A cysteine, held in a loop just before a proline and the start of a helix, marks the binding site on this target, a UPF0033 domain-containing protein from Magnetovibrio sp. The binder is an antibody Fv. Nothing here has been tested at the bench, so every structure and every change in binding is a model's prediction.

Target sequence: MEKRLDLRGLSCPIPVLKANKAIRQMSAGDVLVCEVTDPASPGDFQNFCSSTGHQLISCETHDASWVLIIKLSA

Starting Fv: VH: EVQLVESGGGVVQPGGSLRLSCAASGFSVSTSILHWVRQAPGKGLEWVSVIIALAQKTYYADSVKGRFSISRDDSKNSLYLQMNSLRTEDTALYYCAKEEVIFDDPTDETYMMLDVWGQGTTVTVSS VL: QSVLTQPPSASGTPGQRVTISCSGSSSIMRRLDINWYQQLPGTAPKLLIYSNNKRPSGVPDRFSGSKSGTSASLAISGLQSEDEADYYCAATLRNLGWVFGGGTKLTVL

In silico complex, binder last:
């Protein structure tokens, strides 16, 4: 299952907190796709995945945003 | 029941060091936002520091930056404040507090508050 | 020196309605939600109001909050002797922490 979150315009720490809330209703192997604009978010999501054991699959850079793809671990 | 209990306060000389502890129960520090807030005798509340566990980020008030260090120990479910180069103006009752964040999905609003406080631990810096 | 300014004291008699103000710059007050904390003598602060006007469970409805322009207010109706306390407005600066007003000492006469 894939879930997408539009987190553009949100500042630290809100993007990772919203992602964590969404993950509580998801299962291992599911994919979360987050679109963000805060320059701190790519690093925050790396730290979030390290803290939770989820896998940061990719961080794609677009003009004024990033697309972060996270695979939930078991 | 969600609880916070501070300890480690005491009397130290200017330039000394002290480490405060905050034992948490009823929730995990590893997924929480936790703060230190202090209150000098007869004065108001002053925010000191925060740890945002999920983002692995810490922030400090300008008055303590470079002297104080906030940390956590997930295995003991505890929060710490290491205070170095203490000054007389650091004399205060130190509280730890838990931040609650509520996302209201219908309105897309986010609410933030310090909803659980400990009873505090006293730090006195005097010669 | 505080970003949020409160009167240092307020007073009223039992049964009256008292308001406590909290002011700041228009840019801050427009963007930030205001919380209110009650601190009874010798105790830790207790959340009274969040998000300008919302009451957490267990807070009596005689406590109310509002925000308009550059000012926020805490109103206490039906004033009681146990309301004698210090009251703080507060706002989060998000990743810059929290800011508290200087506090208002409420005396019930």
């Amino acid at each position: 299952m894939e879930k997408r979150l539009d987190l553009r315009g949100l500042s630290c720490p809100i993007p990772v907190l919203k992602a964590n809330k969404a993950i509580r209703q998801m299962s291992a192997g599911d994919v979360l796709v987050c679109e963000v604009t805060d320059p701190a978010s790519p690093g925050d999501f790396q730290n979030f995945c390290s803290s939770t054991g989820h896998q940061l699959i990719s961080c794609e850079t677009h003009d004024a945003s990033w697309v972060l793809i996270i695979k939930l671990s078991a | 029941e969600v609880q916070l209990v501070e300890s480690g306060g005491g009397v130290v000389q200017p330039g000394g060091s002290l480490r405060l502890s905050c034992a948490a129960s009823g929730f995990s520090v590893s997924t929480s936002i936790l703060h230190w807030v202090r209150q000098a005798p007869g004065k108001g509340l002053e925010w000191v520091s925060v740890i945002i566990a999920l983002a692995q980020k810490t922030y400090y008030a300008d008055s303590v930056k470079g002297r104080f260090s906030i940390s956590r120990d997930d295995s003991k479910n505890s929060l710490y404040l290491q205070m170095n180069s203490l000054r007389t103006e650091d004399t205060a009752l130190y509280y730890c507090a838990k931040e609650e964040v509520i996302f209201d999905d219908p309105t897309d609003e986010t609410y933030m508050m310090l909803d659980v406080w400990g009873q505090g631990t006293t730090v006195t810096v005097s010669s | 020196q505080s970003v949020l300014t409160q009167p240092p004291s307020a007073s009223g008699t039992p049964g009256q309605r008292v308001t406590i103000s909290c002011s700041g710059s228009s840019s801050i007050m427009r963007r930030l939600d205001i919380n209110w904390y009650q601190q009874l003598p010798g105790t830790a602060p207790k959340l009274l109001i969040y998000s300008n006007n919302k009451r957490p469970s267990g807070v009596p409805d005689r406590f109310s909050g509002s925000k308009s322009g550059t000012s926020a207010s805490l109103a206490i109706s039906g004033l009681q002797s146990e309301d004698e306390a210090d009251y703080y407005c507060a706002a989060t600066l998000r990743n810059l922490g929290w800011v508290f007003g200087g506090g208002t000492k409420l005396t019930v006469l």

Residues are numbered sequentially along each chain, and binder residues are labelled VH or VL. The cysteine is target C12. After P13 comes a helix bearing hydrophobic I14 and L17 and basic K18, K21 and R24, while a second helical stretch supplies D44, N47, F48 and S51. In the starting design, CDR-H3 lies along the first helix, CDR-H2 meets the second, and CDR-L3 reaches C12. Each variant is built on the baseline, the best design so far, and compared with it.

What happens with VH Q56H/K57Y/D105Q, which alters CDR-H2 and CDR-H3 together?

Result: Predicted affinity decreases sharply. In the baseline, VH Q56 hydrogen bonds to target S51 and the backbone of N47, while VH K57 and D105 form salt bridges with target D44 and K21. The variant cannot be placed reliably on the target. Removing both charge pairs is a plausible cause, though no single substitution can be blamed.

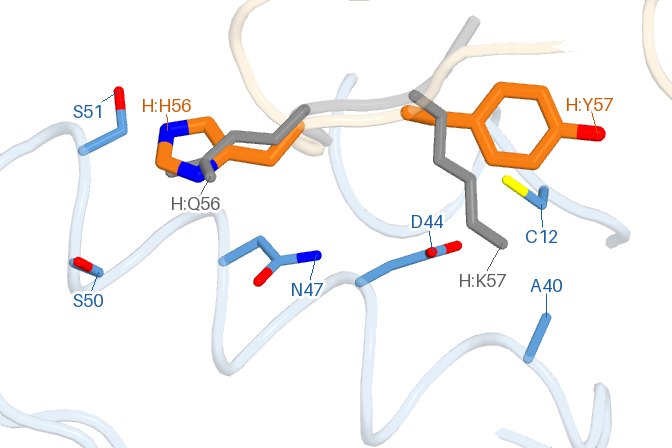
VH Q56H and K57Y near target D44, N47 and S51, with old side chains gray, new ones orange and target residues blue. Throughout, dashed lines are the polar contacts of just the one model drawn; a bond that most other predictions lack is treated as absent in the text.

How does VH Q56K/F103Y/D105S fare?

Result: Binding is predicted to weaken greatly, and the docking is again uncertain. Baseline VH F103 rests against target I14, L17 and the long side chains of K18 and K21. Tyrosine adds a polar hydroxyl to that ring, lysine replaces the hydrogen-bonding amide of VH Q56, and serine lacks the charge to pair with target K21. Any of these could contribute.

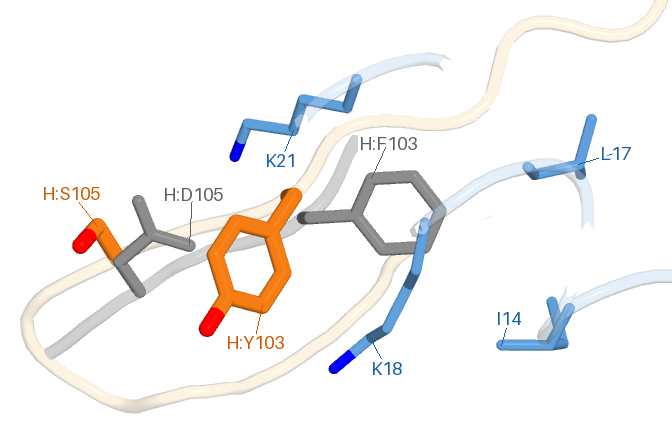
VH F103Y and D105S beside target I14, L17, K18 and K21, with the variant overlaid on the baseline pose.

What does VH T110V do on its own in CDR-H3?

Result: Predicted affinity is essentially unchanged. Threonine only grazes target I14 and K18, whereas valine, with a methyl in place of the hydroxyl, settles against I14. The hydrophobic match is reasonable but brings no clear gain, so the baseline stays.

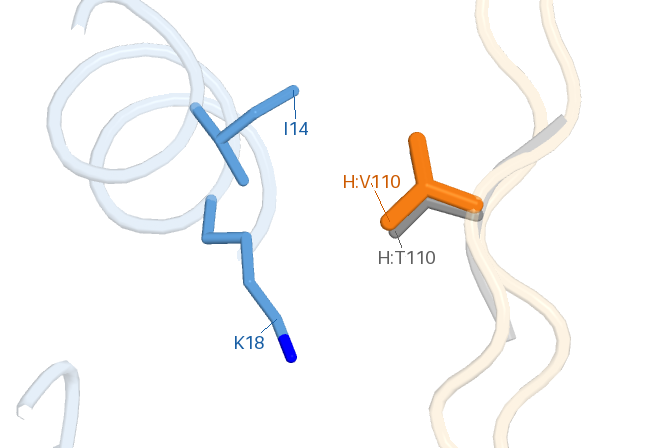
VH T110V beside target I14 and K18.

And the pair VH A53Q/F103I?

Result: This variant is predicted to weaken binding. VH position 53 skims target S51 with either side chain. VH I103 keeps the contacts with target L17, K18 and K21 but no longer reaches I14, and VH D108 gains a backbone hydrogen bond to target K18. The reduced coverage of a smaller side chain may explain the loss, although A53Q could share in it.

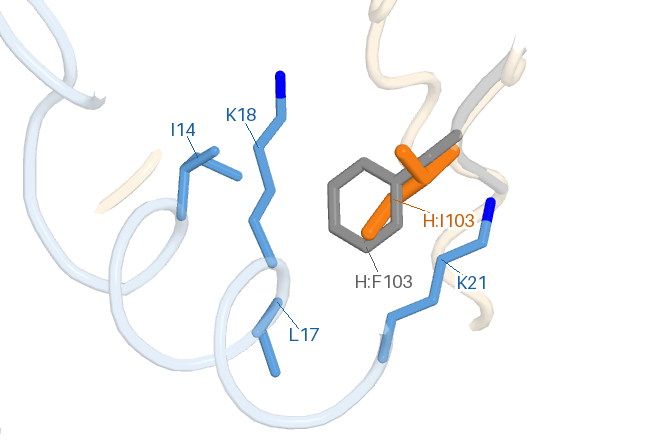
VH F103I among target I14, L17, K18 and K21.

What follows from VH A55Q/M112Y, which enlarges both side chains?

Result: Predicted affinity is lower. VH A55 sits against target D44 and makes a backbone hydrogen bond to N47. Glutamine keeps these, reaches target P13 and V16, and hydrogen bonds to the P13 backbone, but VH I52 loses its own contact with P13. Tyrosine at VH 112 meets target I14 as methionine does. The glutamine may be crowding a snug spot, so added contacts need not mean a better fit.

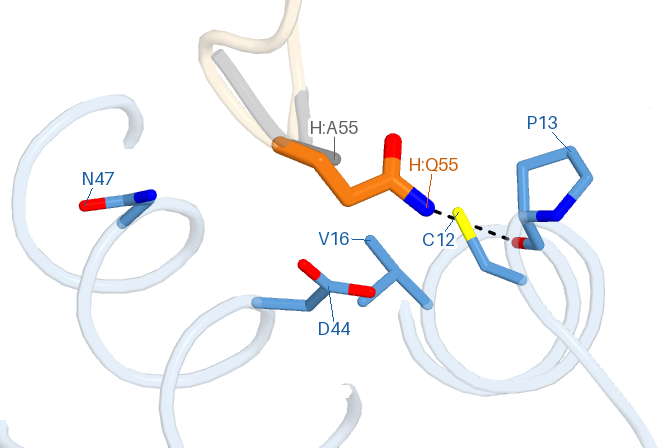
VH A55Q near target P13, V16, D44 and N47.

Next is VH T31D/M112Q, in CDR-H1 and CDR-H3. Which way does it go?

Result: The pair is predicted to strengthen binding, and it becomes the baseline. VH T31 has no lasting contact, while aspartate comes just within reach of target R24. Glutamine at VH 112 gives up the methionine's contact with target I14. An acid near an arginine may help electrostatically, but these slim contacts do not settle which substitution is responsible.

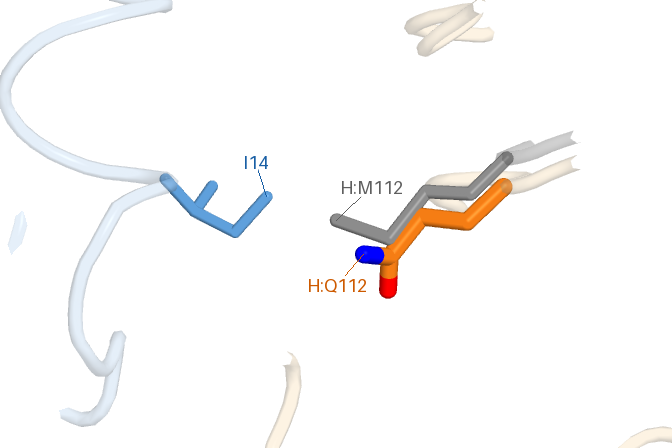
VH M112Q beside target I14.

What is the effect of VH A55G, the removal of one methyl group?

Result: Predicted affinity decreases steeply. Glycine keeps the backbone hydrogen bond to target N47 but loses the contact with D44. Its neighbours slip too: VH L54 loses its backbone hydrogen bond with target F48, VH Q56 its bond to S51, and VH K57 its close fit against D44. Alanine probably both fills a small space and steadies CDR-H2, which glycine would leave more flexible.

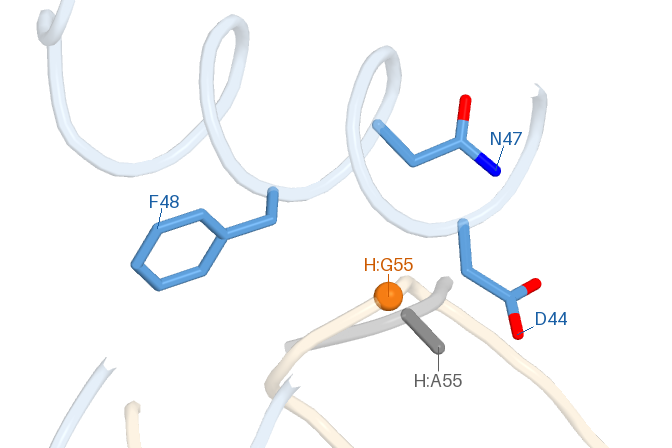
VH A55G near target D44, N47 and F48.

Where does VH F103K/D105G lead?

Result: Predicted affinity is far lower, and no dependable complex emerges. Baseline VH F103 covers target L17, K18 and K21, and VH D105 pairs with K21. The variant brings a positive charge toward those lysines and removes a negative one, so repulsion is a likely factor.

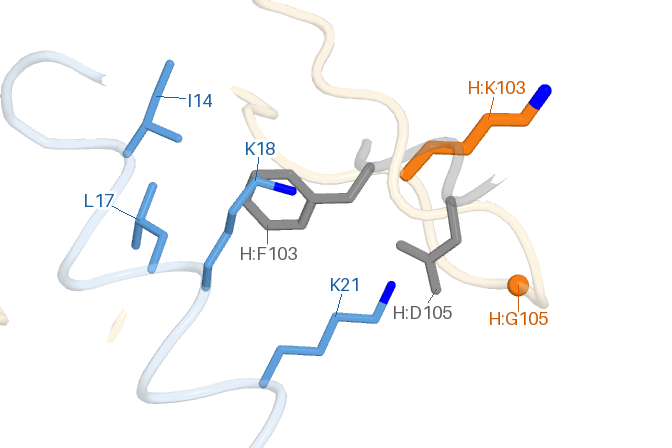
VH F103K and D105G near target L17, K18 and K21.

How about VH A55S/D105M?

Result: A large decrease in affinity is predicted, with the binding position unresolved. Serine puts a hydroxyl where the alanine methyl meets target D44, and methionine cannot form the salt bridge to target K21. Every variant so far that replaces VH D105 has lost its defined pose, which suggests the acid matters, though it has never changed alone.

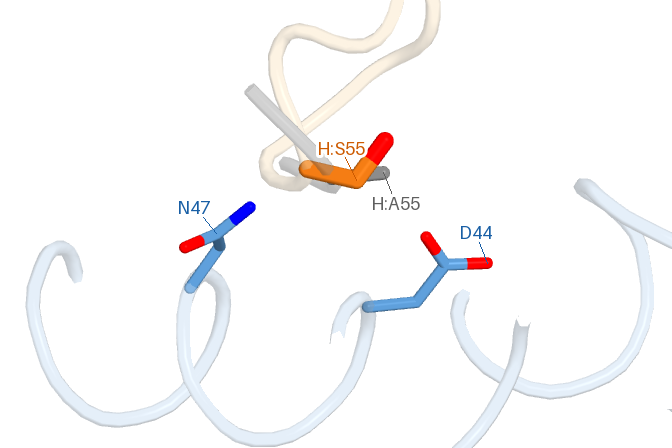
VH A55S beside target D44 and N47.

What does VH L54V change in CDR-H2?

Result: It is predicted to weaken binding. Leucine spans target N20 and F48, and its backbone hydrogen bonds with that of F48. The shorter valine keeps only the side-chain contact with F48. VH Q56 also loses its bond to target S51, and VH V101 its contact with L17. Leucine's reach appears to help seat the loop between the helices.

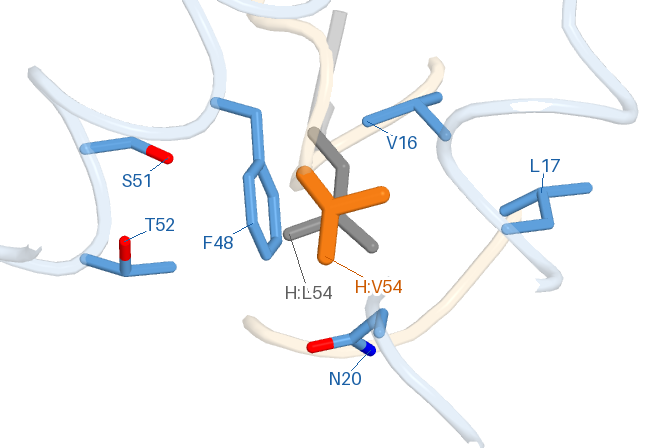
VH L54V among target L17, N20, F48 and S51.

What happens when VH D31W/I52L is combined with VL N95V?

Result: Binding is predicted to weaken severely, and the model finds no trustworthy arrangement. In the baseline, VH D31 lies near target R24, VH I52 rests on P13, and VL N95 brushes the stretch from S11 to I14. Exchanging an acid for a bulky ring, reshaping the proline contact and removing an amide could each play a part.

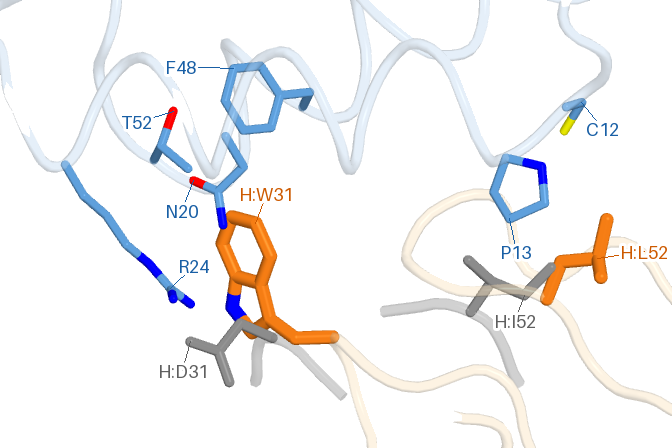
VH D31W and I52L with target P13, N20 and R24.

How does VH I33V, in CDR-H1, compare?

Result: Predicted affinity increases, making this the new baseline. Isoleucine here touches target P13 and L17 only lightly, while valine sits firmly against L17. VH Q112 gains a contact with target I14, although VH K57 fits less closely against D44. The smaller side chain may let the surfaces settle together.

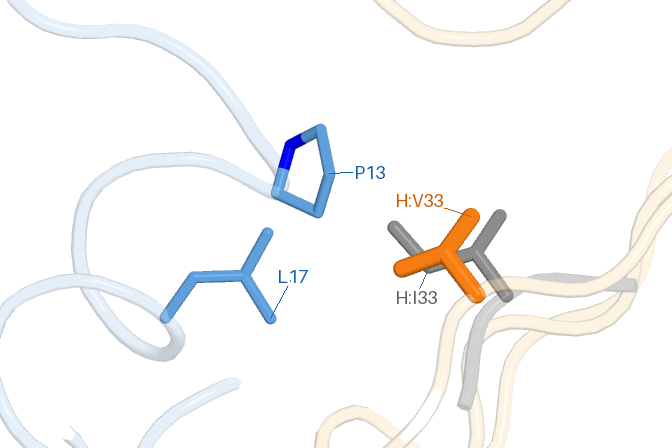
VH I33V beside target P13 and L17.

And VH V33F/Y59F?

Result: Predicted affinity is much lower. Phenylalanine at VH 33 contacts target P13 as well as L17. VH position 59 loses its faint contact with target C12, which VH K57 now meets. The contacts alone do not explain so large a drop. The ring at 33 may be too bulky, but the lost tyrosine hydroxyl could also matter.

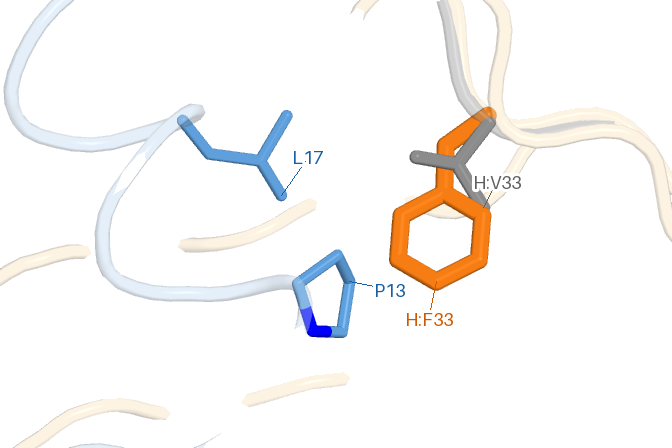
VH V33F beside target P13 and L17.

What comes of VH T110V together with VL L96I/G97M in CDR-L3?

Result: Predicted affinity is higher, and all three substitutions enter the baseline. VH position 110 contacts target I14 both before and after. VL 96 eases away from target C12 to brush C12 and P13, and VL 97 makes no lasting contact either way. VH V101 loses its contact with target L17, and VH D108 its salt bridge with K18. These changes do not account for the gain. T110V was neutral in an earlier background, which hints at a role for CDR-L3 without proving one.

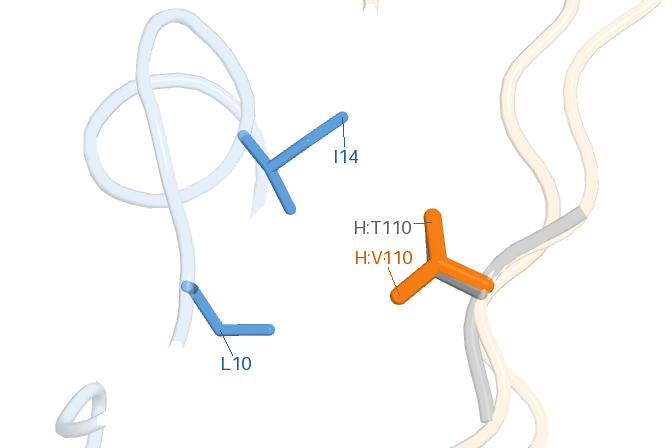
VH T110V near target L10 and I14.

What does VH V33I do in this new background?

Result: Restoring isoleucine is predicted to weaken binding. Both side chains meet target L17, and VH V101 regains its contact there, but VH Q112 loses target I14. This mirrors the earlier exchange and supports the idea that valine leaves room for a better fit nearby.

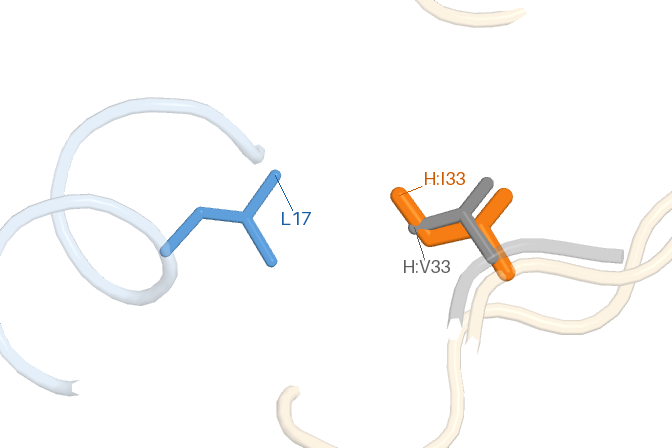
VH V33I beside target L17.

What about VH D108E, a longer acid in CDR-H3?

Result: Predicted affinity holds about level, and the baseline is retained. Neither side chain keeps a steady contact with the target, so the extra reach yields no stable pairing with target K18.

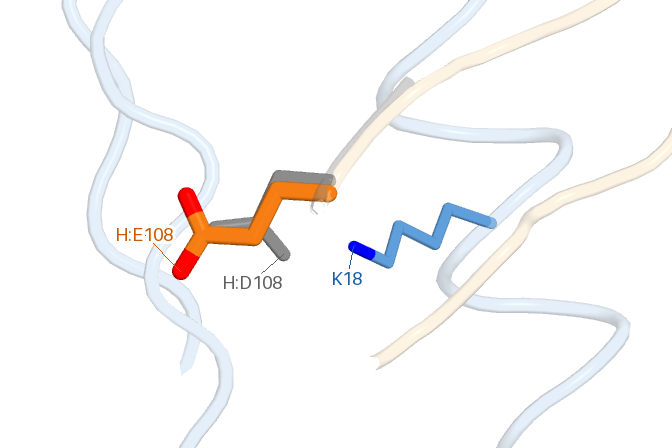
VH D108E near target K18.

How does VH V33W/L54D turn out?

Result: Predicted affinity decreases drastically, leaving the pose undetermined. Tryptophan is far larger than the valine that fits against target L17, and aspartate puts a charge where leucine lies against target N20 and F48. Crowding and the cost of burying an acid are both plausible.

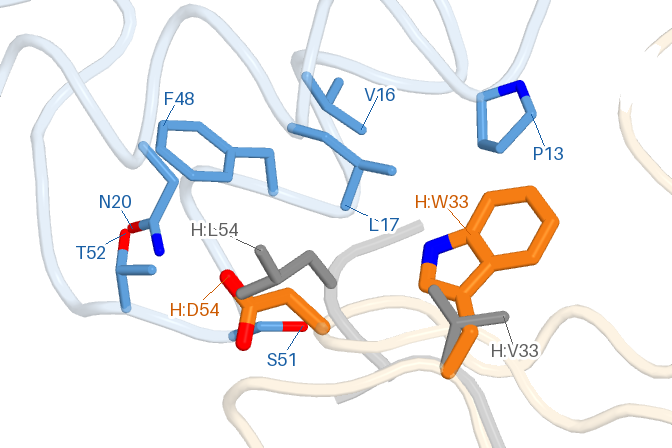
VH V33W and L54D near target L17, N20 and F48, with the variant overlaid on the baseline pose.

What happens with VH F103W and VL N95D?

Result: The pair is predicted to weaken binding substantially. Tryptophan keeps target L17, K18 and K21 but loses I14, and VL 95 goes from resting on I14 to skimming S11 through I14. New contacts of VH K57 with target D44 and VL I96 with C12, and a salt bridge from VH D108 to K18, do not compensate. Both substitutions loosen the hold on target I14, which may underlie the loss.

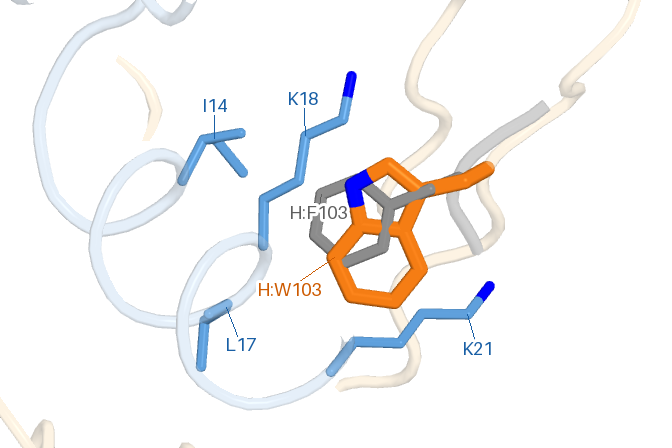
VH F103W among target I14, L17, K18 and K21.

The best design overall carries VH T31D/I33V/T110V/M112Q and VL L96I/G97M. Its predicted affinity is far higher than that of the start, and its interface is modelled with confidence, including a salt bridge between VH D31 and target R24.

Final Fv: VH: EVQLVESGGGVVQPGGSLRLSCAASGFSVSDSVLHWVRQAPGKGLEWVSVIIALAQKTYYADSVKGRFSISRDDSKNSLYLQMNSLRTEDTALYYCAKEEVIFDDPTDEVYQMLDVWGQGTTVTVSS VL: QSVLTQPPSASGTPGQRVTISCSGSSSIMRRLDINWYQQLPGTAPKLLIYSNNKRPSGVPDRFSGSKSGTSASLAISGLQSEDEADYYCAATLRNIMWVFGGGTKLTVL

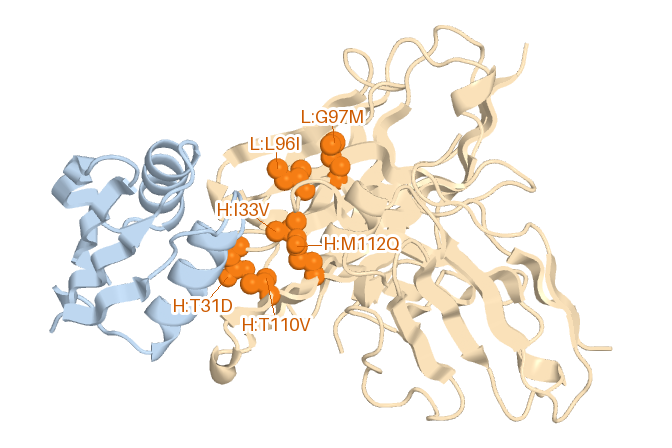
The whole final complex, with the target pale blue, the binder pale orange and side chains that differ from the start as orange spheres.

The predictions favor a binder that covers the hydrophobic patch of target P13, I14 and L17 with closely sized side chains: valine at VH 33, isoleucine at VH 52 and phenylalanine at VH 103, with VH V110, VH Q112 and VL N95 gathered around I14. Toward the second helix, they favor leucine at VH 54 against target F48, alanine at VH 55 beside D44, and glutamine at VH 56 to hydrogen bond with N47 and S51. Complementary charges complete the picture, with VH K57 facing target D44 and VH D31 facing R24. VH D105, which pairs with target K21 in earlier models, also seems worth keeping.

The clearest things to avoid, each predicted from a single substitution, are glycine at VH 55, valine at VH 54 and isoleucine at VH 33. Combined substitutions also argue, less directly, against aromatic rings at VH 33, a charge at VH 54, and replacing VH F103 or D105. On this surface, the predictions reward a close fit more consistently than added bulk or extra contacts.